User: The target is a toxin from Bifidobacteriaceae, possibly just one domain of it.

Target sequence: MNIFPSALKHGITPEQSVYVVEHALKIYELDNDPLKLLYLGADDKGTLLEVIATQTKYGHTIIHSMKMRTQYKKLLNTKRR

Starting nanobody, numbered sequentially like the target: EVQLVESGGGLVQPGGSLRLSCTASGMSGSIVTIGWYRQAPGNQRELAATISSSGTIKYADSVKGRFTISRDKNTVYLQMNSLKPEDTAVYYCHLFERERRIELRQYWGQGTQVTVSS

This is the structural model for those sequences.
């Protein structure tokens, strides 16, 4: 898993981002060819993150990572009463 | 519930070959991609090979020309030839399943150990 400098801009460590990619609660296809994915989940300490990865010449690469914005938090609540 | 059942790992001499297989069962959606990642001790998981539902294949540069991925419905195979000590890793089957429209689910196999040593 490669991580671009753009994924470090918001103070999220590579370890936090990889954890979310590997344990995501929701995954959305943002684009195809190349495949671009939005991962929504929590890191190992429970912080909700949004992580974007896409295919590059270096393989599957994390290009964006930050604390989850409110617009995405509602996507985690698909099974509320 | 999706299950990924892996087989084919083991111990092999440098220059040898192994064939891994992984069968996905229990799917409610369609395959987006299925393939293999590997993880050596102290490293992060890295892509080895993947195949999409349309037949698009991608390999890591480190395995091109030596590994061949193929798929028959819900079973994916990885033929690993000319194995090197650097190929020693746990190999994980990986599946992206399309649940609905743009929503995907991710599944990992339990991993199978491949050891290349004399």
């Amino acid at each position: 898993m490669n991580i671009f400098p753009s994924a470090l801009k918001h103070g999220i460590t590579p370890e936090q981002s990889v954890y979310v990619v590997e344990h995501a609660l929701k995954i959305y296809e943002l684009d195809n060819d190349p495949l671009k994915l939005l991962y929504l989940g929590a890191d190992d300490k429970g912080t909700l993150l949004e992580v974007i990865a896409t295919q590059t010449k270096y393989g599957h690469t994390i290009i964006h990572s930050m604390k989850m914005r409110t617009q995405y938090k509602k996507l985690l609540n698909t099974k509320r009463r | 519930e999706v299950q990924l059942v892996e087989s084919g790992g083991g111990l092999v001499q440098p220059g040898g070959s192994l064939r891994l297989s992984c069968t996905a069962s229990g799917m409610s959606g369609s395959i987006v991609t299925i393939g293999w990642y590997r993880q050596a001790p102290g490293n992060q998981r890295e892509l080895a090979a993947t195949i999409s539902s349309s037949g698009t294949i991608k390999y890591a540069d480190s395995v091109k020309g030596r590994f061949t991925i193929s798929r028959d419905k819900n079973t994916v195979y990885l033929q690993m030839n000319s194995l090197k000590p650097e190929d020693t890793a746990v190999y994980y089957c990986h599946l992206f399943e399309r649940e609905r429209r743009i929503e995907l689910r991710q599944y990992w196999g339990q991993g199978t150990q491949v050891t290349v040593s004399s």

All structures here are computed, and every verdict on binding comes from those models rather than from measurement.

The first trial is L104→I in the binder's CDR3. L104 rests against target I27 and shares a backbone hydrogen bond with it. How does the variant fare against the starting design?

Model: It is predicted to fare about equally, so the starting design remains the parent, the best so far. Isoleucine keeps both interactions and also touches target E29, while the salt bridge from binder E103 to target K26 disappears. The gain and loss may offset each other.

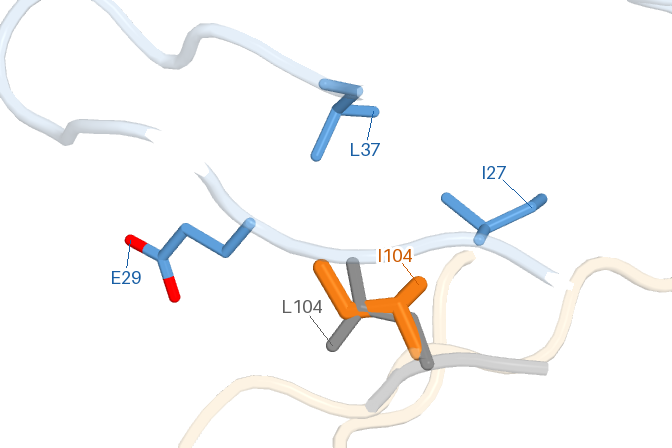
L104→I beside target I27, E29 and L37, with the old side chain gray, the new one orange and target residues blue. Throughout, dashed lines are the polar contacts of just the one model drawn; a bond that most other predictions lack is treated as absent in the text.

User: Binder R98, also in CDR3, forms a salt bridge with target E29. Would you expect R98→L to loosen the hold?

Model: Yes, the predicted hold loosens greatly, and no reliable binding arrangement emerges. Leucine has no charge to pair with the glutamate, which is the likely cause.

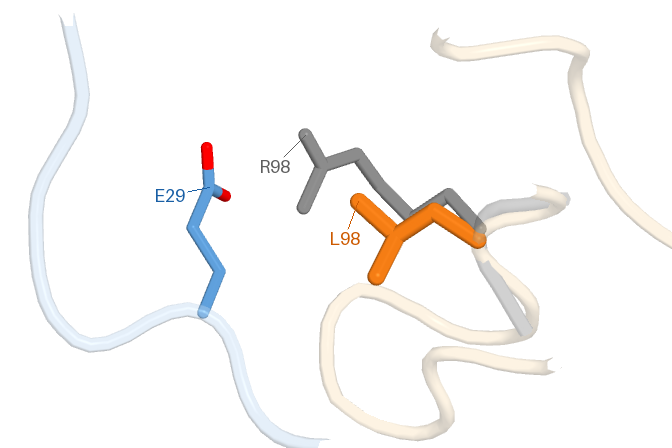
R98→L laid onto the parent's pose, near target E29.

User: Would L104→K, replacing the leucine against target I27, tighten or loosen the grip?

Model: Loosen it sharply, according to the prediction, which cannot place the binder with confidence. A charged lysine probably suits the nonpolar surface around I27 poorly.

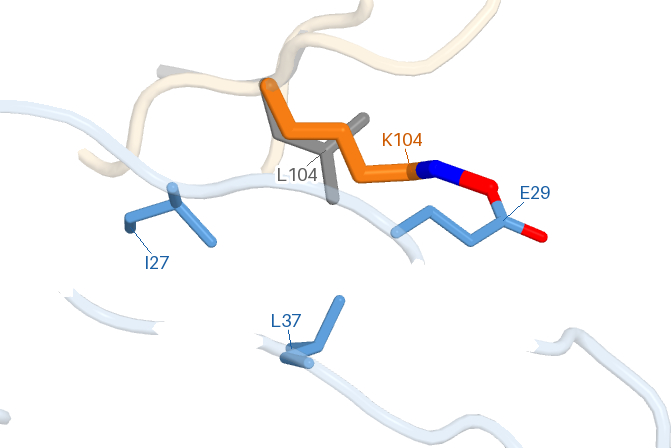
L104→K with target I27, E29 and L37.

User: Binder E103 in CDR3 pairs with target K26 and lies against Y28. How does E103→D compare with the parent?

Model: It is predicted to fare far worse, with no dependable pose. Aspartate keeps the charge but is one carbon shorter, so it may struggle to reach K26 and cover Y28. Since L104→I loses that salt bridge at little apparent cost, the charge pair alone may not explain this.

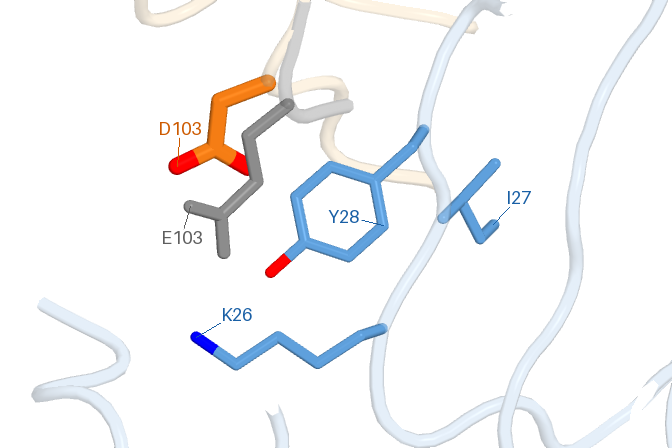
E103→D with target K26, I27 and Y28.

User: Binder I102 in CDR3 touches target Y28 and E29, and their main chains hydrogen-bond at E29. Would I102→M weaken the hold?

Model: No, the modelled hold is about unchanged, and the parent stays. Methionine keeps the backbone bond but gives up the packing, while binder E99 gains a salt bridge with target R80. Isoleucine's packing here seems dispensable.

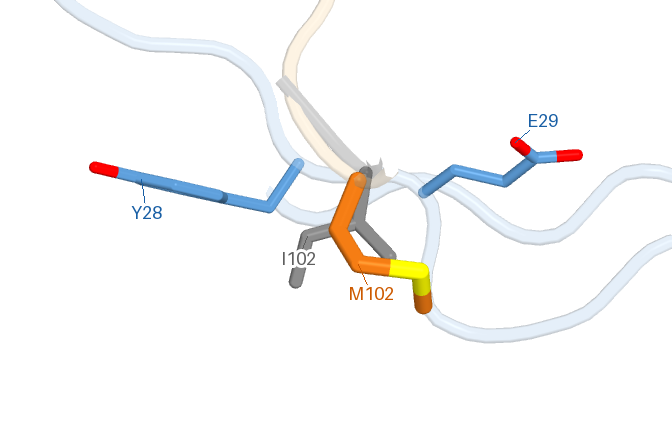
I102→M beside target Y28 and E29.

User: Would L104→V, a smaller side chain against target I27, tighten or loosen the grip?

Model: Loosen it, in the prediction, and the binder's placement becomes uncertain. Valine is still hydrophobic, but may be too short to cover the surface that leucine and isoleucine reach.

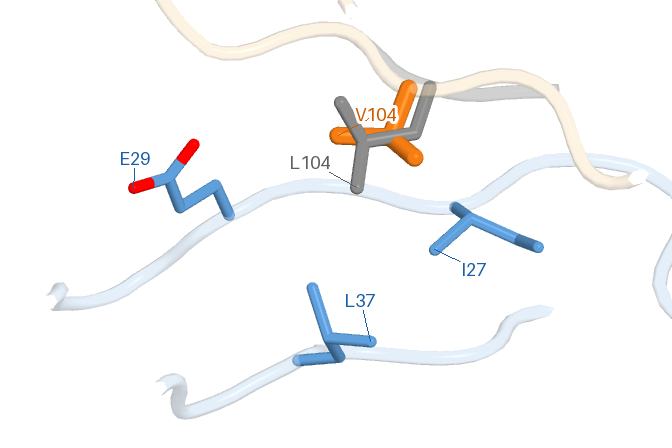
L104→V with target I27, E29 and L37.

User: How does R98→I fare, replacing the arginine that pairs with target E29?

Model: Far worse, by prediction, with no trustworthy pose. Like leucine, isoleucine offers the glutamate no partner, so a different hydrophobic shape apparently does not help.

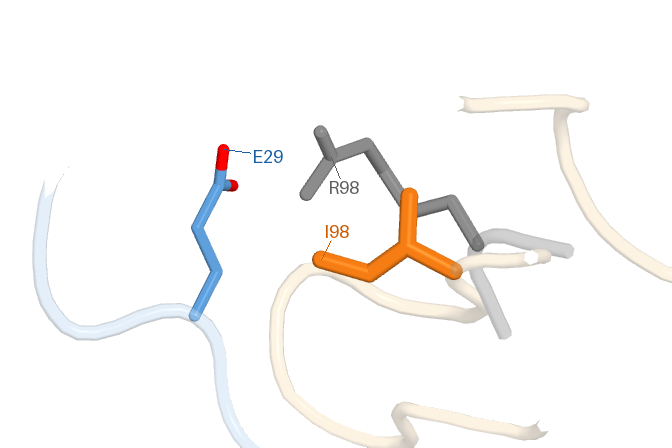
R98→I laid onto the parent's pose, near target E29.

User: Would you expect I102→F to loosen the hold, given the isoleucine's contacts with target Y28 and E29?

Model: No, it is predicted to tighten it, and this variant becomes the parent. Phenylalanine retains just the backbone bond to E29, as methionine does, so the contacts do not explain the gain.

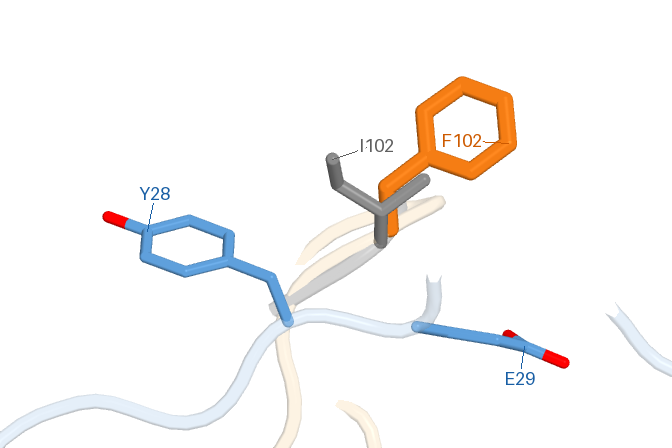
I102→F beside target Y28 and E29.

User: Binder R105 in CDR3 makes no lasting contact with the target. Would R105→E tighten or loosen the grip?

Model: Loosen it, as computed, so the parent keeps arginine. Glutamate makes no lasting contact either, leaving the decline without a clear structural reason.

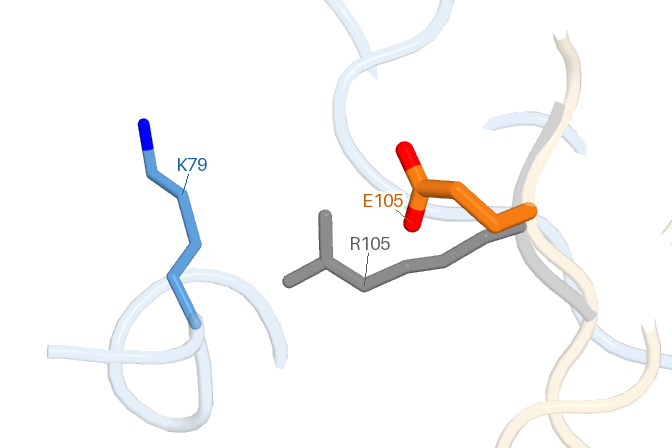
R105→E with target K79.

User: How does R98→T, a small polar residue in place of target E29's salt-bridge partner, compare with the parent?

Model: It is predicted to fare far worse, again without a reliable pose. Polarity alone seems insufficient. Together with leucine and isoleucine, this suggests the position needs arginine's positive charge, its reach, or both.

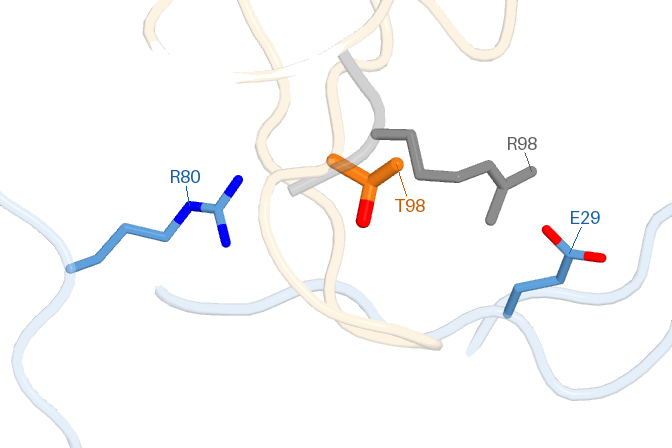
R98→T with target E29 and R80.

User: Binder K58 in CDR2 only grazes target Q55. Would K58→N weaken the hold?

Model: No, the predicted hold tightens, and N58 joins F102 in the new parent. Asparagine settles against target T56 and K57 and hydrogen-bonds to the K57 backbone. Binder Y37 gains hydrogen bonds to target Q55 and H60, and binder F96 reaches target L35. A shorter, neutral side chain may approach the target's lysine more easily.

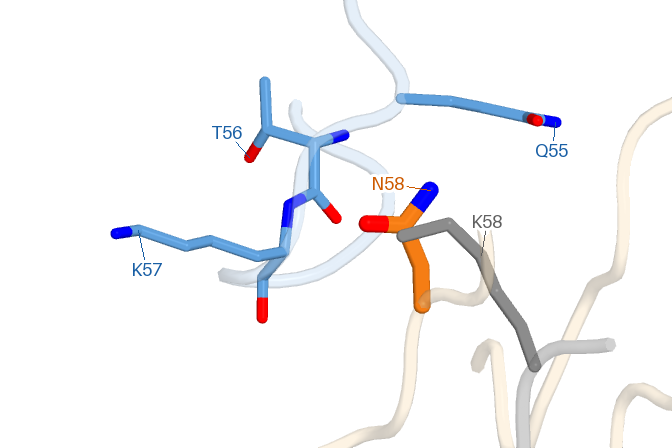
K58→N with target Q55, T56 and K57.

User: The next trial is E99→I + F102→Y + L104→F + R105→E, all in CDR3. In the parent, binder E99 forms a salt bridge with target R80, and binder R105 lies against that same positive residue. F102 and L104 make backbone bonds to target E29 and I27 respectively, and L104 also packs against I27. Would the combination tighten or loosen the grip?

Model: Tighten it greatly, in the prediction, and all four substitutions carry forward. Both backbone bonds persist. F104 spreads across target I27, Y28, E29, L35 and L37, and Y102 leans on E29. I99 has no regular contact, and E105 just brushes target K79. The binder shifts, losing its Y37 bonds to target Q55 and H60 and its N58 contact with target T56.

Broader hydrophobic coverage and relief of the repulsion with R80 are plausible contributors, but no single substitution can take the credit. R105→E alone is unfavorable in an earlier parent, so it may depend on context or simply be outweighed here.

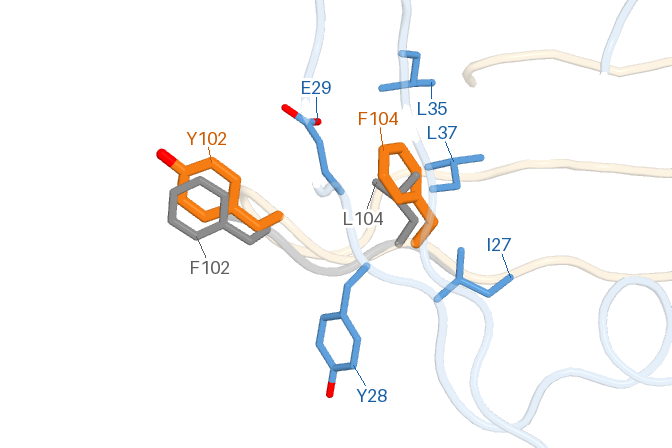
L104→F and F102→Y with target I27, Y28, E29, L35 and L37.

User: Binder Q106 in CDR3 hydrogen-bonds to the backbone of target V21 and E22 and touches I27. How does Q106→I fare?

Model: Far worse than the parent in the prediction, with no convincing placement. Isoleucine's side chain cannot form hydrogen bonds, so it probably leaves those backbone groups without a partner.

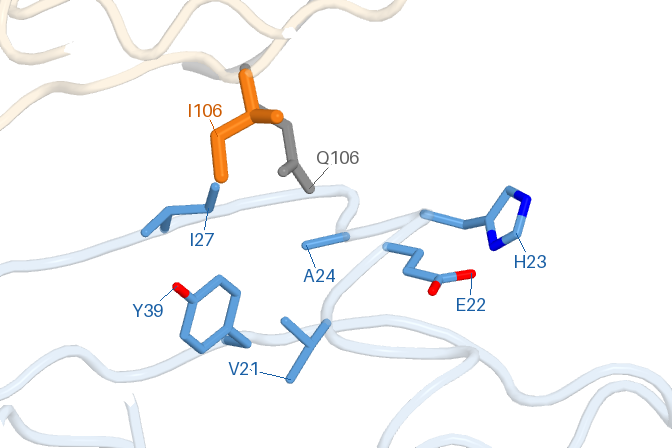
Q106→I laid onto the parent's pose, with target V21, E22, H23, A24, I27 and Y39.

User: Binder F104 covers target I27, Y28, E29, L35 and L37. Would you expect F104→Y to loosen the hold?

Model: Yes, the modelled hold loosens. Tyrosine keeps the backbone bond to I27 and adds a hydrogen bond to E29, but loses contact with Y28. The hydroxyl may sit awkwardly on this largely nonpolar patch, costing more than the new bond returns.

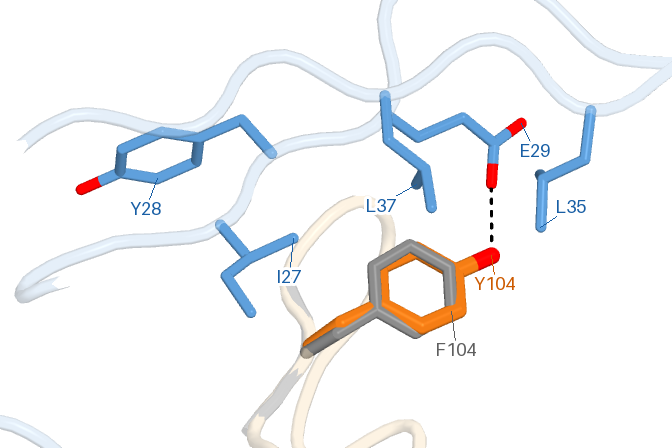
F104→Y with target I27, Y28, E29, L35 and L37.

User: Binder F96, at the start of CDR3, rests on target I27 and L37. Would F96→Y tighten or loosen the grip?

Model: Loosen it, as predicted. Tyrosine keeps L37, touches target H60 and hydrogen-bonds to target Y39 and H60, but leaves I27. The binder shifts, and its Y102 and F104 lose their packing on target E29 and Y28 respectively. The new polar bonds may draw the loop out of a better fit.

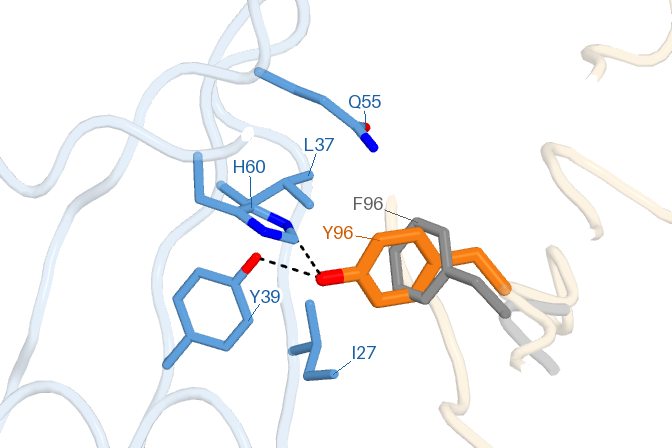
F96→Y with target I27, L37, Y39, Q55 and H60.

User: How does Q106→K compare with the parent, whose glutamine bonds to the backbone of target V21 and E22 and touches I27?

Model: It is predicted to fare far worse. Lysine keeps the V21 bond and the I27 contact but loses the E22 bond. The pose moves, separating binder F96 from target I27 and binder F104 from target Y28, and even taking binder R100 away from the like-charged target K26 does not compensate. Glutamine's neutral amide seems to fit this backbone in a way neither replacement can.

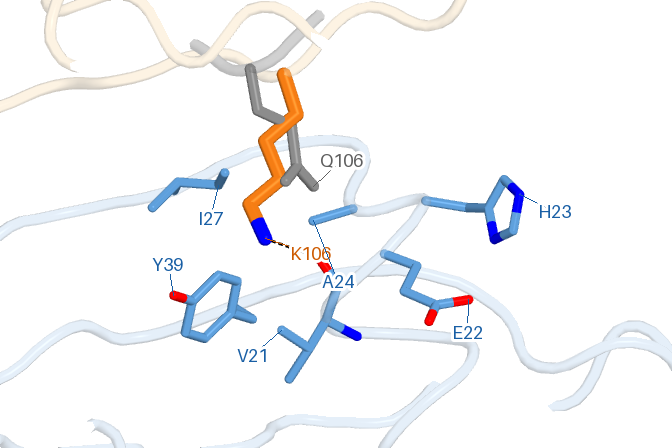
Q106→K with target V21, E22, H23, A24, I27 and Y39.

User: Would F96→M, replacing the ring on target I27 and L37, weaken the hold?

Model: Yes, the computed hold weakens. Methionine keeps I27 but loses L37, and the binder shifts, again losing the packing of Y102 on target E29 and F104 on target Y28. Tyrosine and methionine each hold only one of I27 and L37, which suggests that phenylalanine steadies the loop by spanning both.

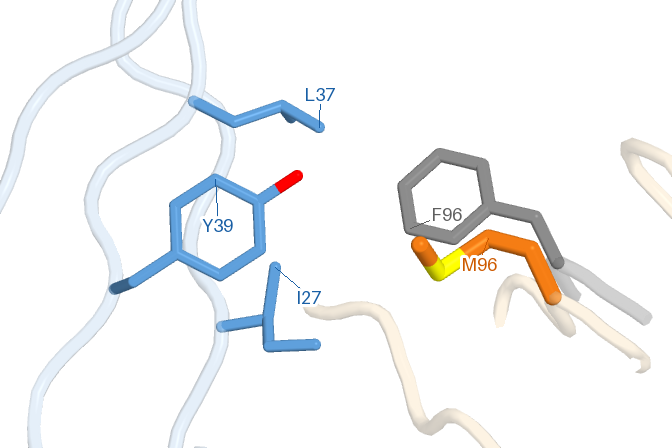
F96→M with target I27, L37 and Y39.

User: Which design is best overall, and what does this target want from a binder?

Model: The best carries K58→N + E99→I + I102→Y + L104→F + R105→E. It is predicted to bind far better than the starting design, with a confidently modelled interface.

Final sequence: EVQLVESGGGLVQPGGSLRLSCTASGMSGSIVTIGWYRQAPGNQRELAATISSSGTINYADSVKGRFTISRDKNTVYLQMNSLKPEDTAVYYCHLFERIRRYEFEQYWGQGTQVTVSS

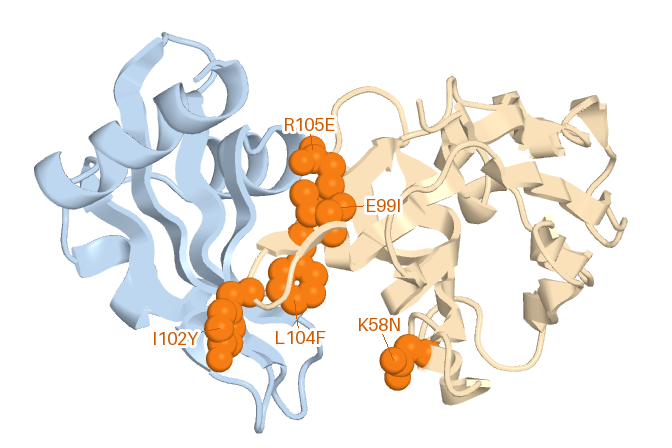
The final complex, with the target pale blue, the binder pale orange and side chains that differ from the start as orange spheres.

The predictions favor a CDR3 lying along the target strand from K26 to E29, with backbone bonds from binder positions 102 and 104. They favor phenylalanine at binder 96 and 104 over the hydrophobic patch around target I27 and L37. Around that core, they favor binder R98 paired with target E29, binder E103 reaching target K26 and Y28, and binder Q106 bonding to the backbone of target V21 and E22. An aromatic residue at binder 102 and asparagine at 58 also do well. Framework Q44, R45 and W108 add contacts with target V18 and E22, though their importance is untested.

The predictions disfavor uncharged replacements at binder 98, a shorter acid at 103, a small or positively charged residue at 104, methionine at 96, and isoleucine or lysine at 106. They also disfavor tyrosine in place of phenylalanine at 96 or 104, where extra hydrogen bonds come with lost packing.